Side-chain changes in a minibinder against a bacterial DinB-like protein

The target, a bacterial DinB-like domain-containing protein, has the sequence MQDIPDLLESLRRSPKILSQFVLSIPEAKLDLRRGEGFWTVAEHYSHLADVQPMLTKRIERFMNEDNPEFVPFIPGEDKAESDTPLRMSIESALELFSCNRASQLQLLESADDIAWKKRATHPEYEEYSLYILTRHVLMHDHWHMYRMEELWLTRNTYLTRLE

The starting binder, 87 residues long, has the sequence SSSFFFILVFRLLFDLAYYFYENGLDDDDIDEIIDALADSAYRVDPFRNPEVARVFLRNVLQPMIDAFKEHGKKLTRKELDRRFHRI

In silico complex, binder last:
Amino acid sequence: MQDIPDLLESLRRSPKILSQFVLSIPEAKLDLRRGEGFWTVAEHYSHLADVQPMLTKRIERFMNEDNPEFVPFIPGEDKAESDTPLRMSIESALELFSCNRASQLQLLESADDIAWKKRATHPEYEEYSLYILTRHVLMHDHWHMYRMEELWLTRNTYLTRLE
Amino acid sequence: SSSFFFILVFRLLFDLAYYFYENGLDDDDIDEIIDALADSAYRVDPFRNPEVARVFLRNVLQPMIDAFKEHGKKLTRKELDRRFHRI
């Protein structure tokens, strides 16, 4: 956990990275669907923005509760969220993302050693903590940016070697 | 040039994670390679700070290595997507 200052700086950079990247994508490419079951570019950045209030609430719960219990957010499996296309304008998505990231960073920058080590219950982890969540948020930011870039730059489904 | 950045970064990191899994490299080996990559590969925007690049690499590379440790060569593209789309 000695990397927390660098982790927070990386999270602070994400809004500008996302903004510069998404605004560079031609408008005609934003809603192209490569195939059944694939997300569009717009669905990726809309999802990335849409999950931010939930992530802010998770961080708040880590600060305020002794052993919070979390349920995984799984895109497309929650009927309250999965049955309608979530398409945001670029401007709305970027604003929602940046505003929540700023709030998240204020909370995380105020966290002490006890808060960073605080455990929570999450069905997919034997040990779940504010630190693990925070690392996952950074990876999640860039995974969706990677998926967006893959969609508009290449005709391949994935660049992995997995079958 | 920015048009290949995320694809090249994640493809490189995925191939590197597979290499670490196949060769049983430990955390010290991972740290050494991450340091070398951060010091040399991230002169390009947006990662012009080696310390920021190092944190990013560890938060992407380590989960990929963990996925290979958990699933081995049975790790599928679908499982990798599920692992990184959910939060």

The site centers on a target helix running through R135 to L153. It offers nonpolar and aromatic side chains, including M139, H142, W143 and Y146, followed by the charged R147, E149 and E150. Around it lie an N-terminal helix bearing D6 and R13, loops near I74 and E124, and the target's C-terminal tail. The binder meets this surface mainly through its first, third and fourth helices.

All structures and changes in binding described here come from computation, and none has been checked by experiment. Each variant is compared with the baseline, the best design up to that point.

Once F56M is made in the binder's third helix, the predicted interaction with the target is undermined. F56 rests against target H142, and a flexible methionine may be a poor substitute for its flat ring. The variant cannot be placed reliably on the target, however, so this explanation is tentative. F56 stays.

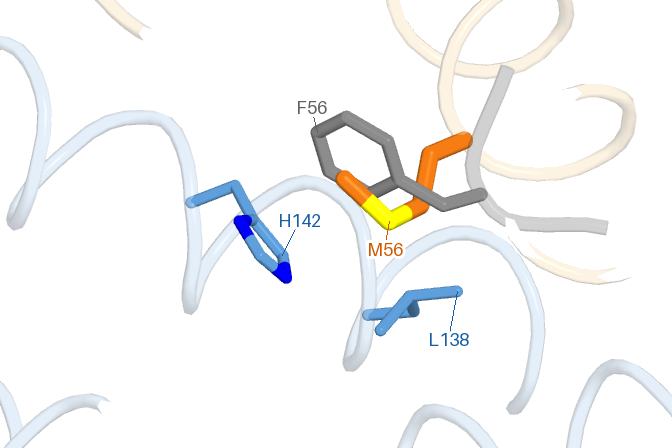
The F56M change near target L138 and H142, with the old side chain gray, the new one orange and target residues blue. The close-ups each come from a single predicted structure, whose polar contacts are dashed; the text goes by what most predictions agree on, which may be fewer bonds.

The binder is next modified through F4G and E70Q, and its predicted affinity rises. In the N-terminal loop, G4 gives up the phenylalanine's contact with target L153 but keeps the backbone hydrogen bond to target E149. Position 70, in the third helix, makes no lasting contact as either residue. The contacts do not explain the gain, and both changes enter the baseline.

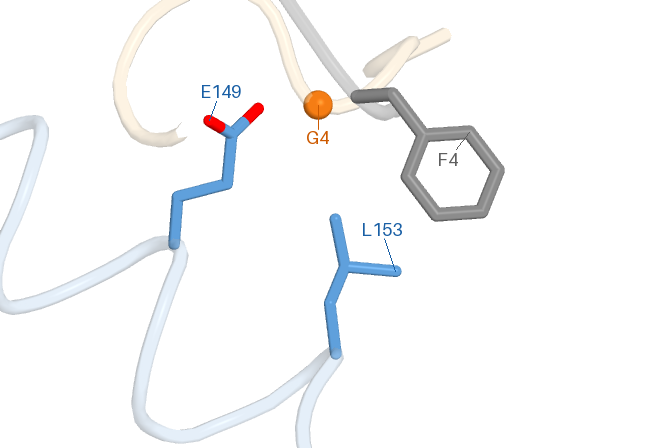
The F4G change beside target E149 and L153.

With D45E, R77F and R86Y applied, binding is expected to be enhanced. Loop position 45 stays clear of the target. In the fourth helix, R77 has no steady partner in the baseline, whereas F77 lies against target W143, Y146 and T160. Near the binder's C-terminus, Y86 exchanges the arginine's contacts with target I74, E124 and H136, including the E124 salt bridge, for one with target P75. Rings suit aromatic and proline surfaces, which may account for the gain, though no change is tested alone. All three are carried forward.

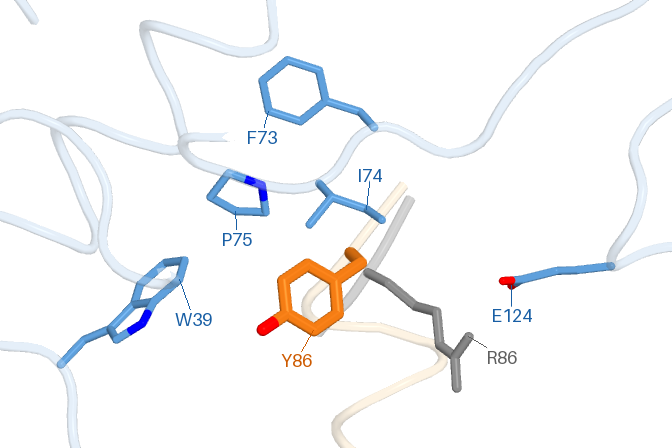
The R86Y change among target W39, F73, I74, P75 and E124.

A binder with P46V and N59V is predicted to be comparable to the baseline. Loop position 46 touches target I17 either way. In the third helix, V59 loses the asparagine's hydrogen bonds to target R135 and sits against target L138 and M139. Nonpolar contact may compensate for the lost bonds, but neither change is kept.

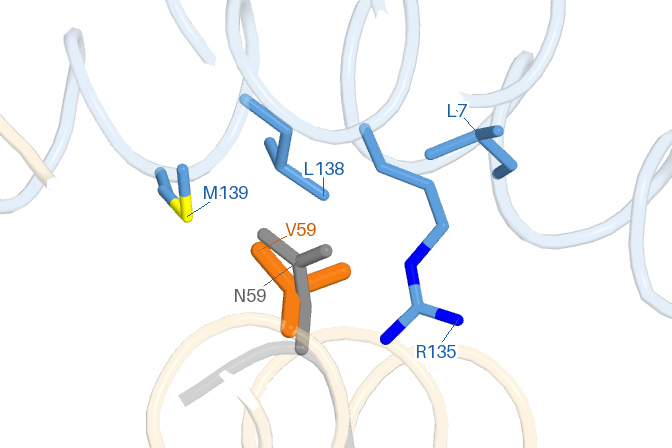
The N59V change near target L7, R135, L138 and M139.

The next variant combines F6Y and F84L, and in the model it binds less well. Y6, in the first helix, retains the contacts with target F21, M145, Y146 and E149 and adds a hydrogen bond to target H142. L84, in the fourth helix, still meets target M139 and W143, but binder R83 and H85 lose backbone hydrogen bonds to target H136 and H140. Leucine may support this segment less well, although the two changes cannot be separated. The baseline stands.

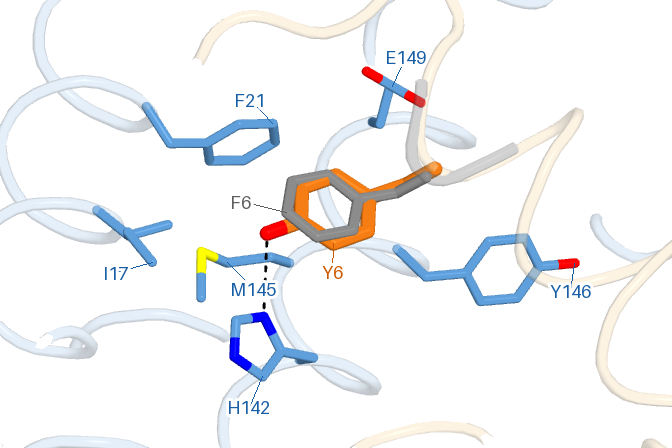
The F6Y change among target I17, F21, H142, M145, Y146 and E149.

Once F10Y is made, the predicted interaction is severely weakened. Both rings lie between the binder's first helix and target M139, H142, W143 and Y146. The only chemical difference is a hydroxyl, which finds no hydrogen-bond partner on the target. Burying an unpaired polar group is costly, and that is a likely cause of the loss. F10 is retained.

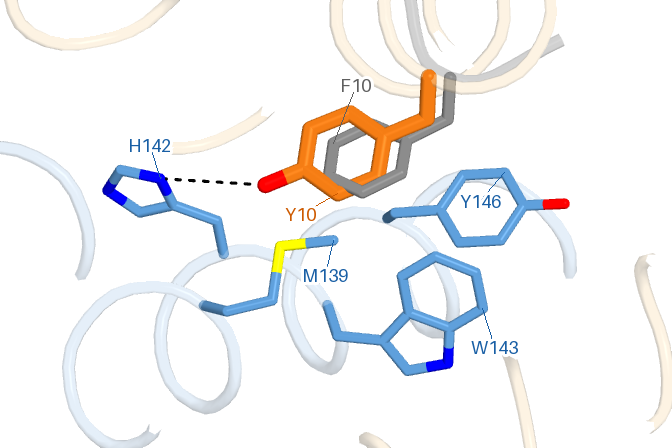
The F10Y change among target M139, H142, W143 and Y146.

When the first helix is modified through I7V, computed affinity rises. Valine, one carbon smaller, no longer reaches target L153 but keeps the contacts with target Y146, E149 and E150, including the backbone hydrogen bond to E149. Farther along, binder F14 gains contact with target Y158 and L159, while binder F10 and V60 lose target M139. The smaller side chain may let the helix settle differently. V7 joins the baseline.

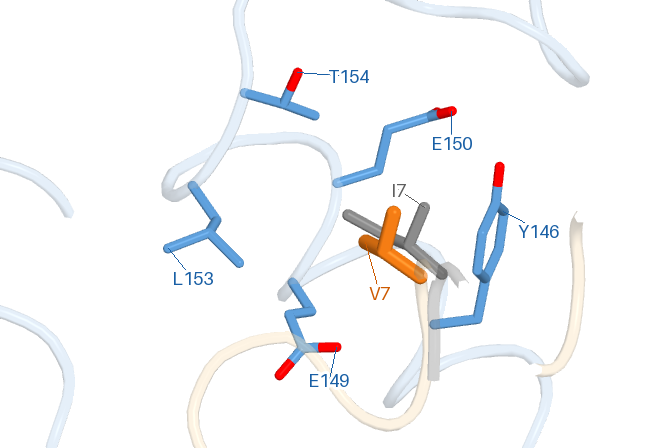
The I7V change near target Y146, E149, E150, L153 and T154.

With E51S and F84M applied, predicted binding is reduced. In the third helix, serine removes a negative charge close to target D6 but only grazes that residue. M84 keeps target M139 and W143 and adds H136. Meanwhile, binder R11 and F14 lose their side-chain contacts with target Y158, and F14 also leaves target L159. This variant cannot show which change is responsible, and both are dropped.

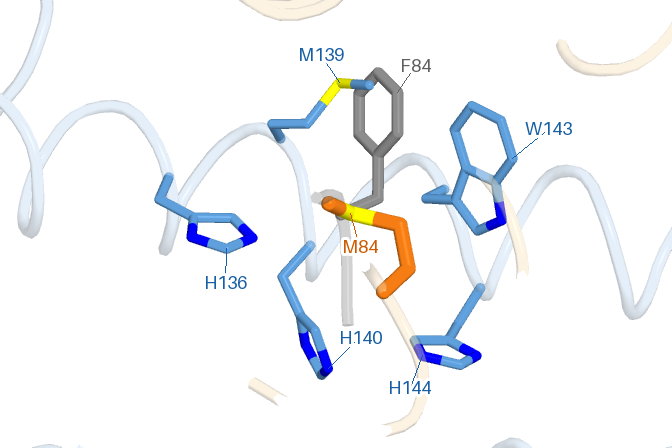
The F84M change near target H136, M139, H140, W143 and H144, with the old binder laid onto the new pose.

A binder with E51S alone is predicted to be weaker than the baseline. S51 still touches target D6, and the same contacts with target Y158 and L159 disappear. Relieving repulsion between two acids might seem helpful, but glutamate also favors a helix more than serine does, which could matter more here. E51 stays.

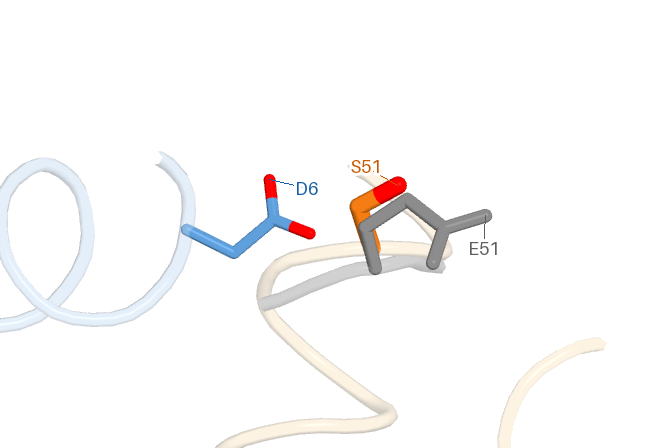
The E51S change beside target D6.

The following variant pairs F6Y with P63F, and in the model it binds better. Y6 matches the phenylalanine's contacts with target H142, M145, Y146 and E149, this time without a hydrogen bond to H142. In the third helix, P63 touches only target M139, whereas F63 also reaches target Y125, R135 and H136. Replacing proline may regularize the helix as well. F63 is therefore the likelier source of the gain, though it is not tested alone. Both changes are carried forward.

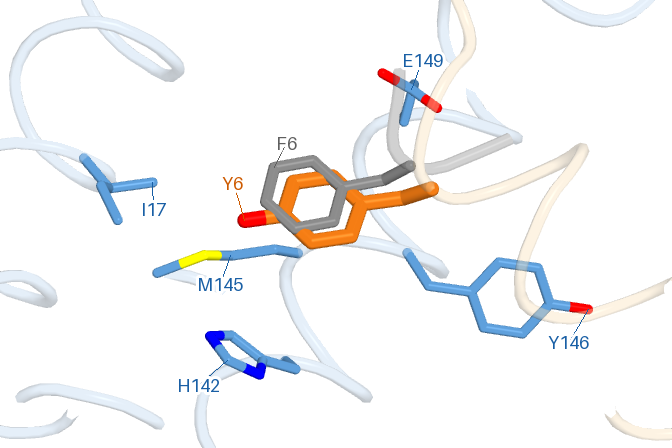
The F6Y change near target I17, H142, M145, Y146 and E149.

Once F84Y and Y86E are made, the predicted interaction is greatly weakened. Y84 keeps target M139 and W143 and gains a backbone hydrogen bond to target H140, but brings a hydroxyl to a largely nonpolar patch. E86 retains target I74, loses P75 and places a negative charge near target E124. Either the hydroxyl or the repulsion could be costly, and neither change is kept.

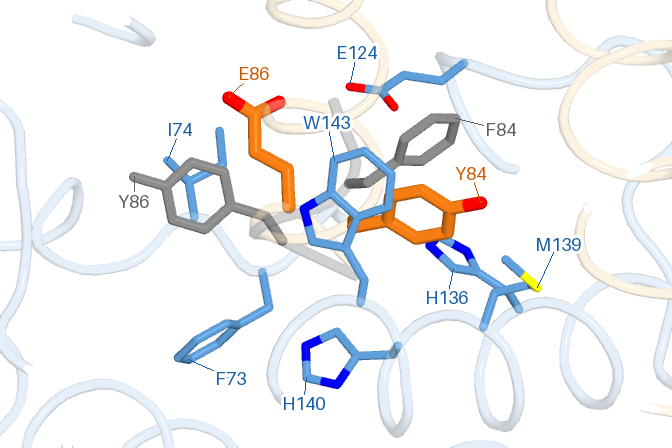
The Y86E and F84Y changes near target F73, I74, E124, H136, M139, H140 and W143.

The binder is then modified through P46V and K78E, and its computed affinity falls sharply. V46 touches target I17, as proline does. In the fourth helix, K78 lies along target L162 and E163, while E78 scarcely reaches them. Binder R11 and Q70 also lose hydrogen bonds to the target backbone at Y158 and E124. Reversing a charge beside an acidic tail could contribute, but its share is unknown. The baseline is unchanged.

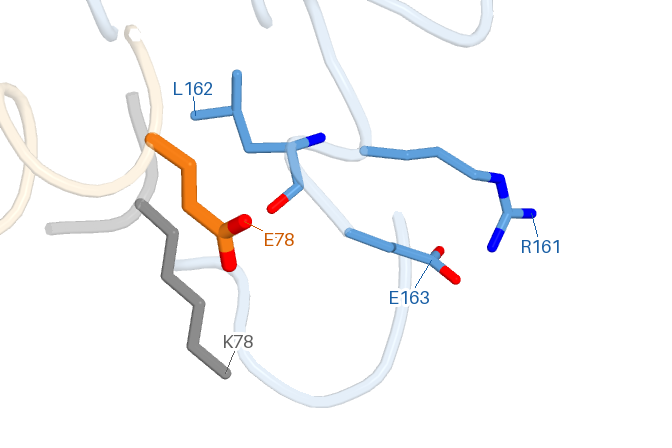
The K78E change beside target R161, L162 and E163.

With K78E and F84M applied, binding is expected to be roughly maintained. E78 now touches target L159 in place of L162 and E163. M84 preserves the contacts with target M139 and W143, adds H140, and makes backbone hydrogen bonds to target H140 and H144. Glutamate at 78 is thus tolerable in this setting, so charge reversal alone seems insufficient to explain the previous loss. Neither change is adopted.

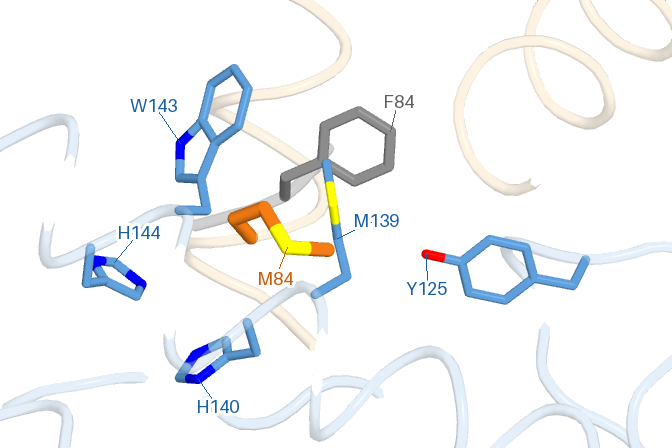
The F84M change near target Y125, M139, H140, W143 and H144.

A binder with V60I, F84M and Y86R is predicted to be weaker than the baseline. Position 60, in the third helix, touches target M139 with either side chain, and M84 repeats its previous contacts. R86 restores the salt bridge to target E124 but gives up target P75. The ring contact may be worth more than the salt bridge, although the added bulk at 60 could also be responsible. All three are set aside.

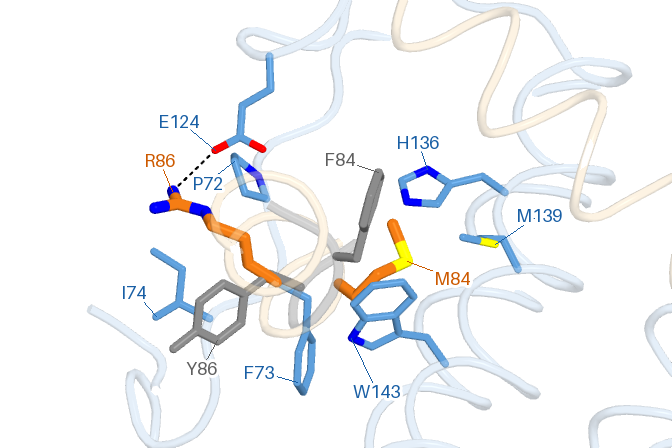
The Y86R and F84M changes near target P72, F73, I74, E124, H136, M139 and W143.

The H85S variant, altered at the end of the fourth helix, binds about as well as the baseline in the model. Serine loses the histidine's side-chain contacts with target W39 and H144, yet the backbone hydrogen bonds to target H47, H140 and H144 persist. This position appears to work mainly through its backbone. H85 remains.

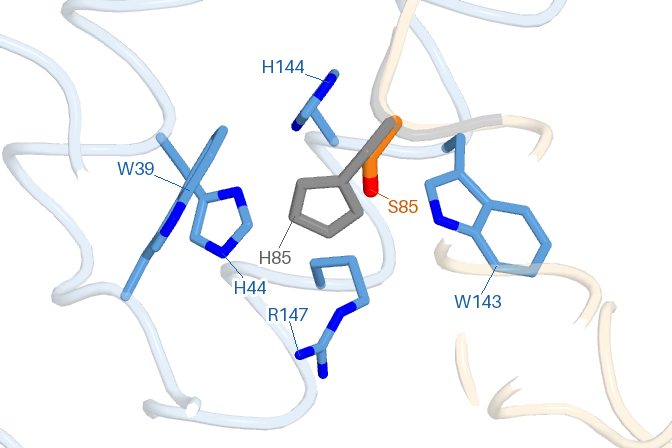
The H85S change near target W39, H44, W143, H144 and R147.

Once F84M is made on its own, the predicted interaction is essentially preserved. M84 lies against target M139, H140 and W143 and forms backbone hydrogen bonds to H140 and H144, while binder H85 loses its bond to H140. Methionine seems able to cover this patch about as well as phenylalanine, which suggests that it is not the main cause of the earlier losses it accompanies. F84 stays.

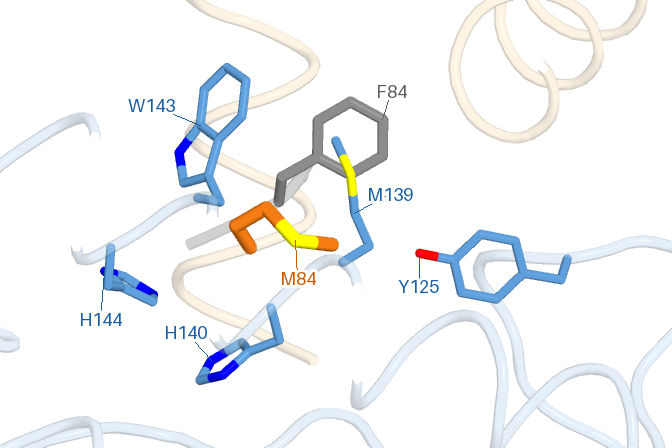
The F84M change among target Y125, M139, H140, W143 and H144.

The best design overall carries F4G, F6Y, I7V, D45E, P63F, E70Q, R77F and R86Y. It is predicted to bind far better than the starting binder, and its interface is modelled with confidence. Its sequence is SSSGFYVLVFRLLFDLAYYFYENGLDDDDIDEIIDALADSAYRVEPFRNPEVARVFLRNVLQFMIDAFKQHGKKLTFKELDRRFHYI

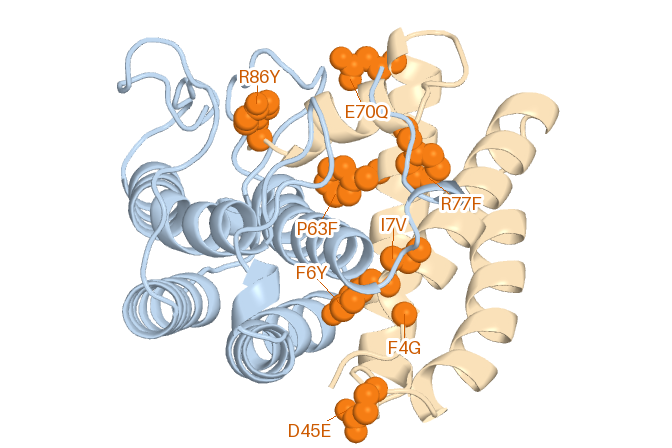
The final complex, with the target pale blue, the binder pale orange and side chains that differ from the start shown as orange spheres.

For this target, the predictions favor broad nonpolar coverage of the helix bearing M139, H142, W143 and Y146. The clearest requirements in the binder are phenylalanine at 10, without a hydroxyl, and, more tentatively, phenylalanine over methionine at 56. Position 84 accepts phenylalanine or methionine, and valine is preferred to isoleucine at 7. Rings at 63, 77 and 86 belong to improved designs, although each arrives with other changes.

Polar contacts flank this core in the model. The backbone of binder residues 5 to 7 bonds to target E149, binder R11 and D81 pair with target E150 and R147, and the backbone of binder H85 and I87 anchors the other end. The large side chains at binder positions 4 and 85 appear dispensable. The predictions argue against tyrosine at 10 and serine at 51 and, with less certainty about the individual changes, against leucine or tyrosine at 84, a charged residue at 86, and V46 combined with E78.